The target was an NADPH-dependent FMN reductase-like domain-containing protein from unclassified Elusimicrobiota, possibly a single domain of it. Its site was a stretch of loop, bordered by a helix, offering charged, polar and nonpolar groups to a 65-residue minibinder.

Target sequence: MKLLAIYGSPRENGNTDILLNEAVKVAGTNKYAVEKLFIRDLNIKPCRGCRACDTTGNCVIFDDMTAKVYPLLETCDIVVISSPVFYYGLPGHLKCMIDRAQCFWAKKYLIKSQISNLKFEIERRGGFICAGATKGEKLFDGVRLTVKYFYDSFNIKYAEELFVRRVDQKGEVLAVDAVKDAYEFGKKITA

Starting binder: SREQRARTEYALNTLREMASILDDAERRGDVPRAEGVRADIVEWAEVAQDEGNIDEATARRFTRR

This is the structural model for those sequences.
């Protein structure tokens, strides 16, 4: 069984990297092989809005989204995304990946591709780890919806979330003791 | 290069699949479907050419339908 860990932060070793690393420690003990993707290291062009994927579900752009991200999103049993909040949204580079899901939305809702094997008939689970610098009540409302509907395009159920407020500089999650919550998140998503 | 061959193969395989879907729609007399697929072929082939995955001659083979 495979878990895909998508590190959405543009900042290496930031707070959400720390949290996701802690969460995936549990995955190894629960017999999940962990695949890591760091969005900051991938060349993912933004969706052109061309709708050329409507007939086959194939995006015309051939880049790291095509070569690396789509295959893992199709085959992993669990997907977890980590990201900071930027302006009540996702960082731009991660949002490029999110928008490139359009071709899978077309596969699901326009083309209506069949589930081709037993693995795709089994519920796949998605998790979302997010951190923001403020304590506003609605800080995570937009990013939750964005990730939930991204997962929907890949037939992934939005199952677990961990939201951490009032962290900005690297390592501040250690001061708020969120690492323990990340471990418990990992236990829940791999149960 | 290996990467370039992969890009070209992906584009050709996708365009051939679209052409087959177009043929099917035309055989069934499904005019709205056929017109939609033709438009998709044109857009797909033009962007694939822009991205350097196929050359102009190759793109024209699919867009002349």
């Amino acid at each position: 069984m495979k878990l895909l860990a998508i590190y959405g932060s543009p900042r290496e070793n930031g707070n959400t990297d720390i949290l996701l690393n802690e969460a995936v420690k549990v995955a190894g003990t629960n017999k999940y092989a962990v695949e890591k993707l760091f969005i900051r290291d991938l060349n993912i062009k933004p969706c052109r809005g061309c709708r050329a994927c409507d007939t086959t579900g194939n995006c015309v752009i051939f880049d790291d989204m095509t070569a690396k991200v789509y295959p893992l999103l199709e085959t992993c049993d669990i997907v977890v995304i980590s990201s900071p909040v930027f302006y009540y949204g996702l960082p731009g580079h991660l949002k490029c990946m999110i928008d490139r899901a359009q071709c899978f939305w077309a596969k699901k809702y326009l083309i209506k591709s069949q589930i081709s094997n037993l693995k795709f008939e089994i519920e796949r689970r998605g998790g979302f780890i997010c951190a923001g610098a403020t304590k506003g009540e609605k800080l995570f409302d937009g990013v939750r919806l964005t990730v939930k509907y991204f997962y929907d395009s890949f037939n992934i159920k939005y199952a677990e979330e961990l939201f951490v407020r009032r962290v900005d500089q690297k390592g501040e999650v250690l001061a708020v003791d969120a690492v323990k919550d990340a471990y418990e998140f990992g236990k829940k998503i791999t149960a | 290069s290996r990467e370039q061959r992969a890009r070209t193969e992906y584009a050709l395989n996708t365009l051939r699949e679209m052409a087959s879907i177009l043929d099917d729609a035309e055989r069934r007399g499904d005019v709205p479907r056929a017109e939609g697929v033709r438009a998709d072929i044109v857009e797909w082939a033009e962007v694939a050419q822009d991205e350097g995955n196929i050359d102009e001659a190759t793109a024209r083979r699919f867009t002349r339908r």

All structures and binding outcomes here came from computation, and none was measured. Each round changed the incumbent, the best design up to that point. Below, the changed residues belong to the binder and the residues they touch to the target.

Round 1 put valine in place of Arg7 and isoleucine in place of Trp44. Arg7 had rested against Phe62 and hydrogen-bonded to its backbone; Trp44 had covered Ala52, Cys59 and Val60 and bonded to the Asn58 backbone. The binder was predicted to underperform the incumbent by far. No reliable bound structure emerged, perhaps because the shorter side chains could not reach those partners.

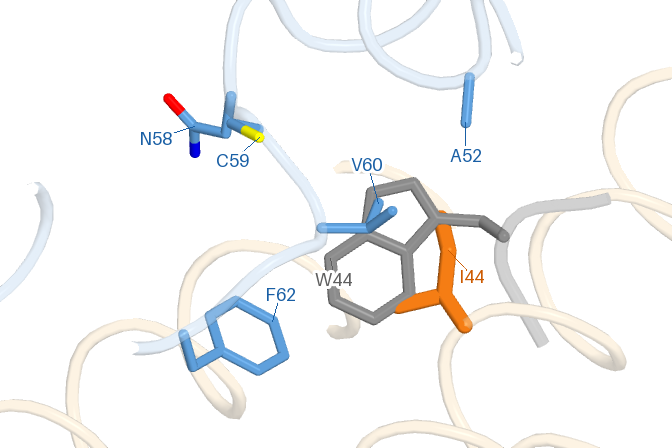
Isoleucine (orange, new) in place of Trp44 (gray, old), with target Ala52, Asn58, Cys59, Val60 and Phe62 in blue. Dashes in these pictures mark polar contacts in a single prediction; some don't hold up in repeat predictions, and the text doesn't count them.

Round 2 tried aspartate in place of Glu35, which had no steady partner, histidine in place of Asp40, which bonded to Thr55, and phenylalanine in place of Trp44. Predicted recognition continued essentially unaltered, and the incumbent stayed. Asp35 remained free, while His40 bonded to Thr55 and touched Asp54. Phe44 still covered Ala52 and Val60, suggesting that a smaller aromatic ring could do much of tryptophan's work.

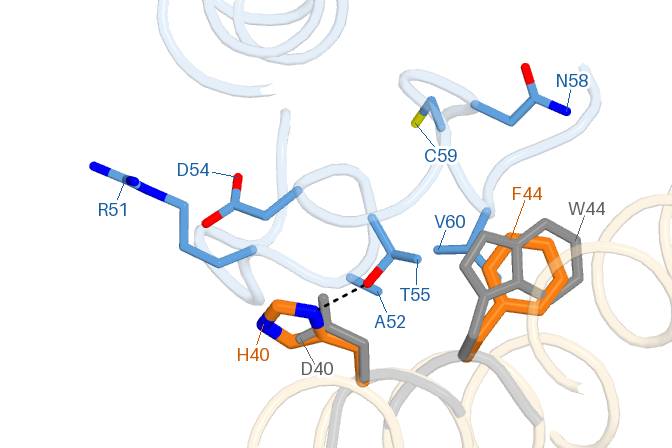
Phenylalanine in place of Trp44 and histidine in place of Asp40, with target Ala52, Asp54, Thr55 and Val60.

Round 3 placed only methionine in place of Trp44, the ring over Ala52, Cys59 and Val60. The binder was expected to bind far worse. Its position on the target became uncertain. With isoleucine and phenylalanine also in view, this patch seemed to need a flat, rigid ring beyond mere hydrophobicity.

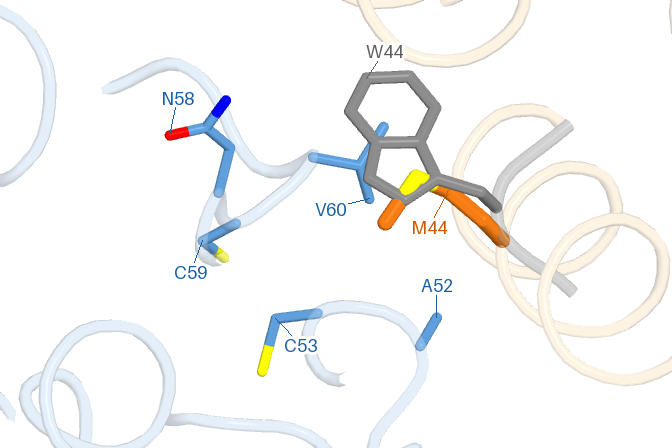
Methionine in place of Trp44, with target Ala52, Cys59 and Val60.

Round 4 combined asparagine in place of Thr14, which touched Thr56 and bonded to Asn58, with alanine in place of Glu43, which lay against Cys50 and Ala52. The computed call was favorable, and both changes entered the incumbent. Asn14 kept the Asn58 bond and Ala43 kept Ala52; binder Val47 gained target Cys50, while binder Tyr10 lost Asn58. An amide plausibly suited this polar spot, though neither change was isolated.

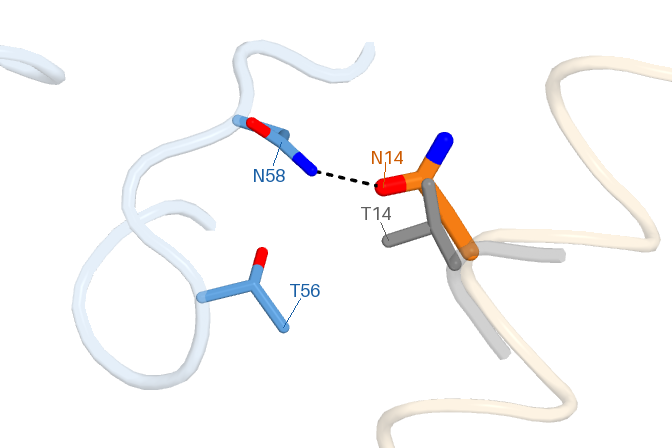
Asparagine in place of Thr14, with target Thr56 and Asn58.

Round 5 brought asparagine in place of Tyr10, alanine in place of Ile21 and glycine in place of Glu51. Tyr10 had bonded to the Cys59 backbone and leaned on Phe62 and Thr66, Ile21 had touched Thr55, and Glu51 had formed salt bridges with Lys45 and Arg48. The mutant was predicted to bind far less avidly. It found no dependable placement, and any of the three truncations could have been responsible.

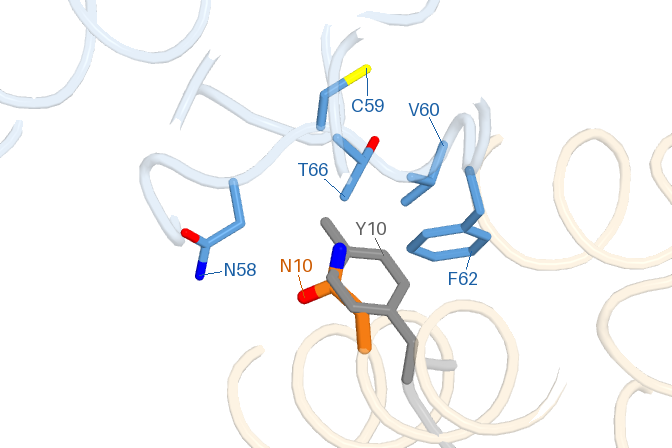
Asparagine in place of Tyr10, with target Cys59, Phe62 and Thr66.

Round 6 assessed arginine alone in place of Tyr10, the partner of Cys59, Phe62 and Thr66. The modelled binder fell far short of the incumbent, with no convincing complex. Arginine has length and hydrogen-bond donors, but apparently could not replace a ring that both packed and presented a hydroxyl to the backbone.

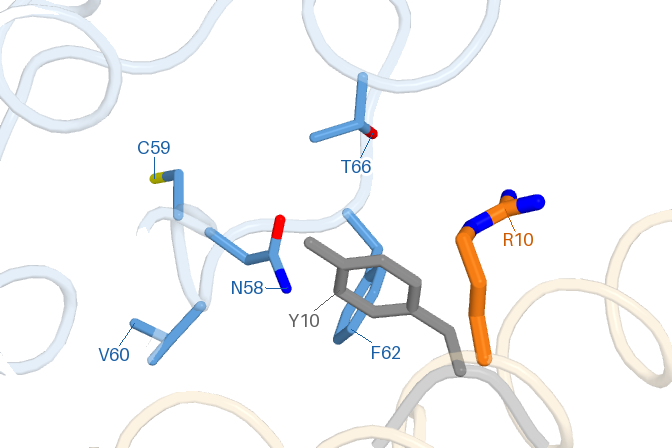
Arginine in place of Tyr10, with target Cys59, Phe62 and Thr66.

Round 7 introduced asparagine in place of Asp40, isoleucine in place of Val47 and glutamate in place of Asp50. The old residues had respectively bonded to Thr55, covered Arg48, Cys50 and Val60, and paired with Arg48. Recognition was predicted to improve, and all three were carried forward. Asn40 kept a Thr55 bond and touched Ala52, and the other two kept their partners; binder Ala43 lost Ala52 and binder Glu51 lost Arg48. Isoleucine may have filled its patch better, but credit could not be divided.

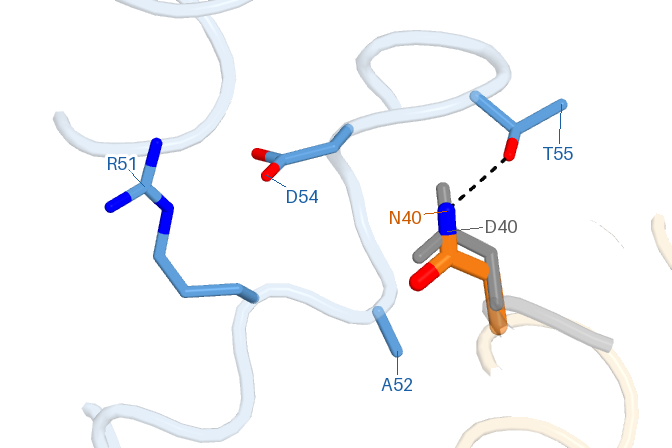
Asparagine in place of Asp40, with target Ala52, Asp54 and Thr55.

Round 8 used methionine in place of Tyr10, isoleucine in place of Met18 and histidine in place of Glu50. These positions had met Cys59, Phe62 and Thr66, then Thr55, then Arg48. Computed binding was far worse, and the binder could not be placed reliably. Losing the tyrosine may have sufficed, though the acid facing Arg48 was gone too.

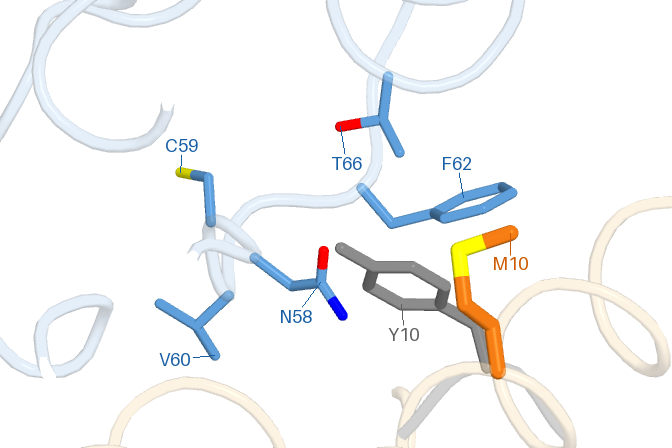
Methionine in place of Tyr10, laid onto the earlier design's pose, with target Cys59, Phe62 and Thr66.

Round 9 evaluated aspartate in place of Asn53, a loop residue that grazed Val60 and Phe62. The predicted effect was favorable, and Asp53 joined the incumbent. It only brushed Val60, so its own contacts did not explain the gain. Elsewhere, binder Asn14 added a bond to Thr56, Ala43 regained Ala52, and Trp44 traded its Asn58 bond for packing, hinting at a small shift in seating.

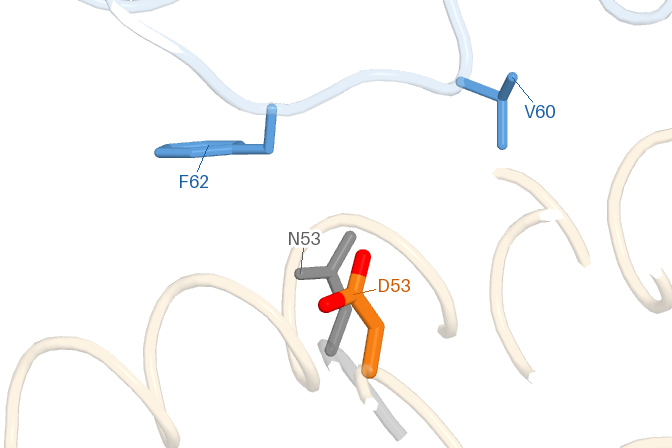
Aspartate in place of Asn53, with target Val60 and Phe62.

Round 10 paired phenylalanine in place of Ile21, which touched Thr55, with glutamate in place of Asp53, which skimmed Val60. The mutant was expected to bind less avidly. Phe21 still met Thr55, and Glu53 gained a hydrogen bond to the Phe62 backbone, so the contacts left the decline unexplained.

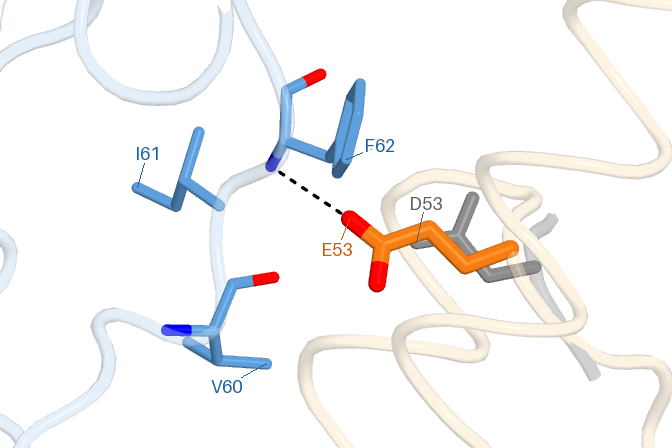
Glutamate in place of Asp53, with target Val60, Ile61 and Phe62.

Round 11 assessed asparagine in place of Ile21, beside Thr55, and tyrosine in place of Ile47, over Arg48, Cys50 and Val60. The binder was predicted to underperform by a wide margin. Asn21 had no steady partner, and Tyr47 exchanged Cys50 for Ile61. Despite new contacts elsewhere, binder Asn14, Glu17 and Met18 lost their hold on Thr55 and Thr56, suggesting that the first helix had been displaced.

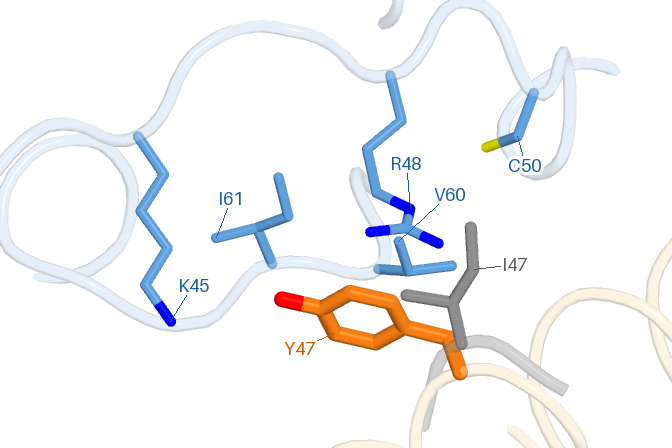
Tyrosine in place of Ile47, with target Arg48, Cys50, Val60 and Ile61.

Round 12 tried just threonine in place of Ile47, which spanned Arg48, Cys50 and Val60. Modelled recognition deteriorated. Thr47 lost Cys50 and binder Asn14 lost its Thr56 bond, although binder Glu51 regained Arg48. Threonine was probably too small and polar for this patch.

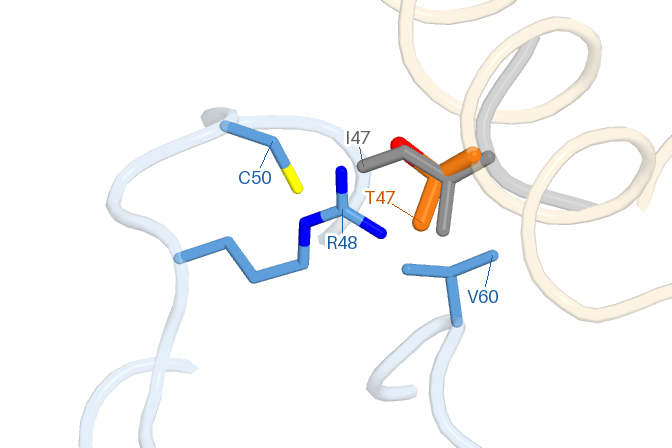
Threonine in place of Ile47, with target Arg48, Cys50 and Val60.

Round 13 put histidine in place of Arg7, the partner of Phe62, and methionine in place of Asn14, which bonded to Thr56 and Asn58. The binder was predicted to bind worse. Both new residues touched the same partners without hydrogen bonds, suggesting that packing alone was a poor substitute at one or both positions.

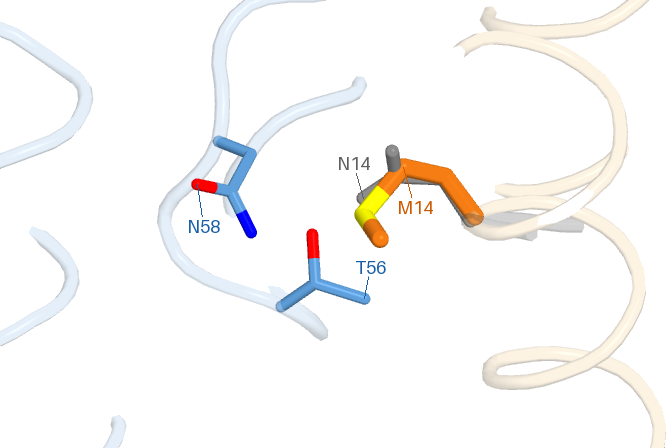
Methionine in place of Asn14, with target Thr56 and Asn58.

Round 14 evaluated leucine in place of Arg7 and valine in place of Tyr10, which had flanked Phe62 and bonded to the backbones of Phe62 and Cys59, respectively. The computed call was strongly unfavorable, with no trustworthy bound structure. Neither replacement could supply those bonds, a likely cause.

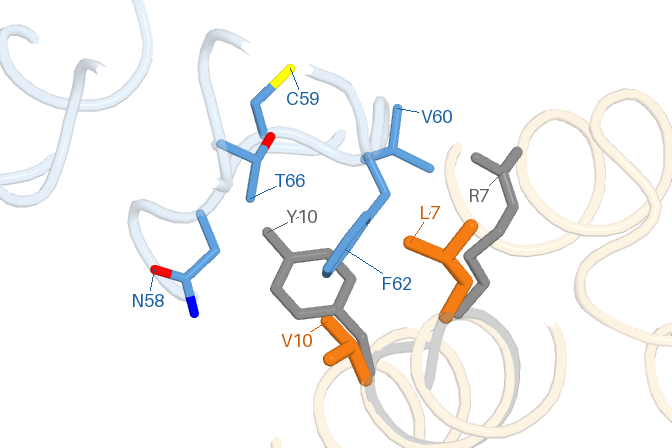
Valine in place of Tyr10 and leucine in place of Arg7, laid onto the earlier design's pose, with target Cys59, Phe62 and Thr66.

Round 15 changed the same neighbors of Phe62, with isoleucine in place of Arg7 and methionine in place of Tyr10. The mutant was expected to bind far less avidly. Its placement was again unresolved, consistent with every earlier removal of Tyr10, so the cost of losing Arg7 remained unclear.

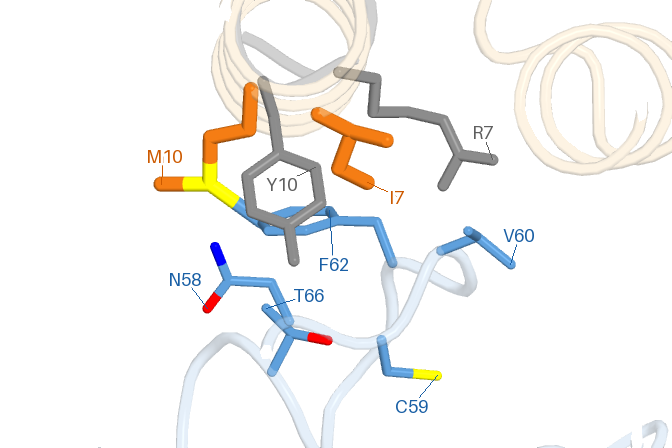
Methionine in place of Tyr10 and isoleucine in place of Arg7, with target Cys59, Phe62 and Thr66.

Round 16 assessed glutamate in place of Ala43, which touched Ala52. The binder was predicted to perform like the incumbent, which was retained. Glu43 also touched Ala52. This reversal suggested that Asn14 had driven the gain in round 4, although the surrounding design had since changed.

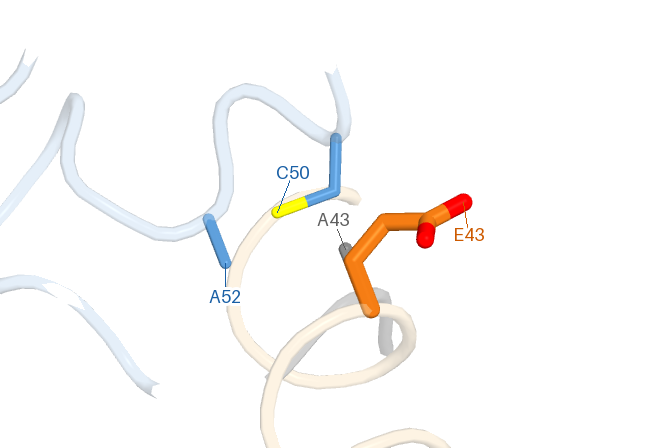
Glutamate in place of Ala43, with target Cys50 and Ala52.

Round 17 tried threonine in place of Glu17, which rested on Thr56, and tryptophan in place of Ile47, which covered Arg48, Cys50 and Val60. Predicted recognition deteriorated sharply. Thr17 hardly reached Thr56. Trp47 gained Ile61 and a bond to the Val60 backbone but lost Cys50, and binder Glu50 lost its Arg48 salt bridge. As with tyrosine, the ring may have been too bulky, though neither was tested alone.

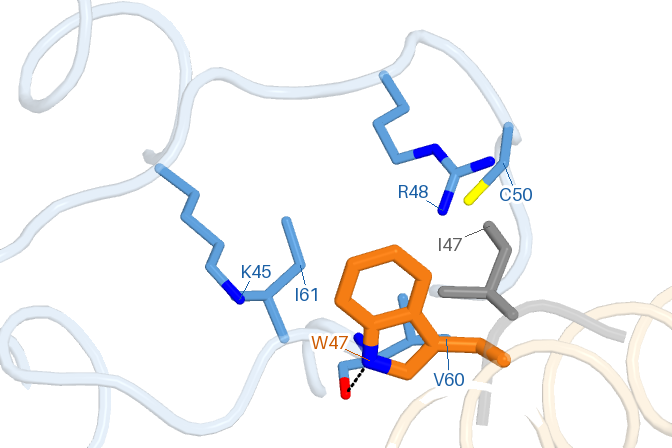
Tryptophan in place of Ile47, with target Arg48, Cys50, Val60 and Ile61.

The best design overall came from round 9 and carried Asn14, Asn40, Ala43, Ile47, Glu50 and Asp53. It was predicted to bind far better than the start, with a confidently modelled interface.

Final binder: SREQRARTEYALNNLREMASILDDAERRGDVPRAEGVRANIVAWAEIAQEEGDIDEATARRFTRR

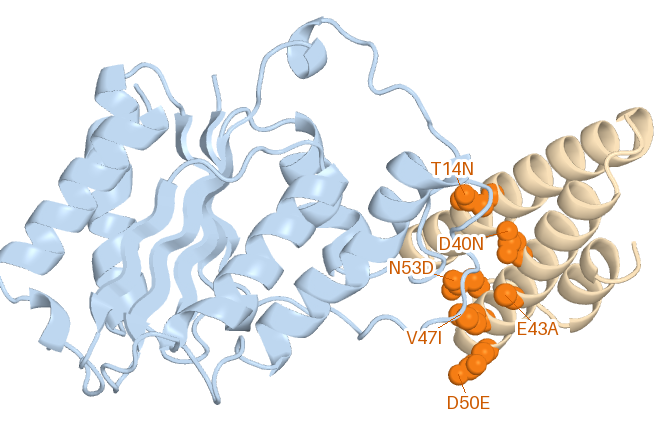
The final complex, with the target pale blue, the binder pale orange and side chains differing from the start as orange spheres.

The predictions favored two aromatic anchors on the binder: Tyr10 against target Cys59, Phe62 and Thr66, and Trp44, or possibly phenylalanine, over target Ala52 and Val60. They also favored a medium, branched nonpolar residue at binder position 47, reaching target Cys50, and aspartate in the binder's loop at 53. Less firmly, they supported hydrogen bonds from binder Arg7, Asn14 and Asn40 to the target's Phe62 backbone, Thr56 and Asn58, and Thr55, respectively. The best design also kept Met18, Ile21 and Val37 around target Thr55, and Glu50 and Glu51 opposite target Arg48 and Lys45, none of them tested alone. Binder position 43 accepted alanine or glutamate. The predictions argued against nonaromatic residues at 10 or 44, threonine and probably large rings at 47, and giving up hydrogen bonds at 7 and 14 together.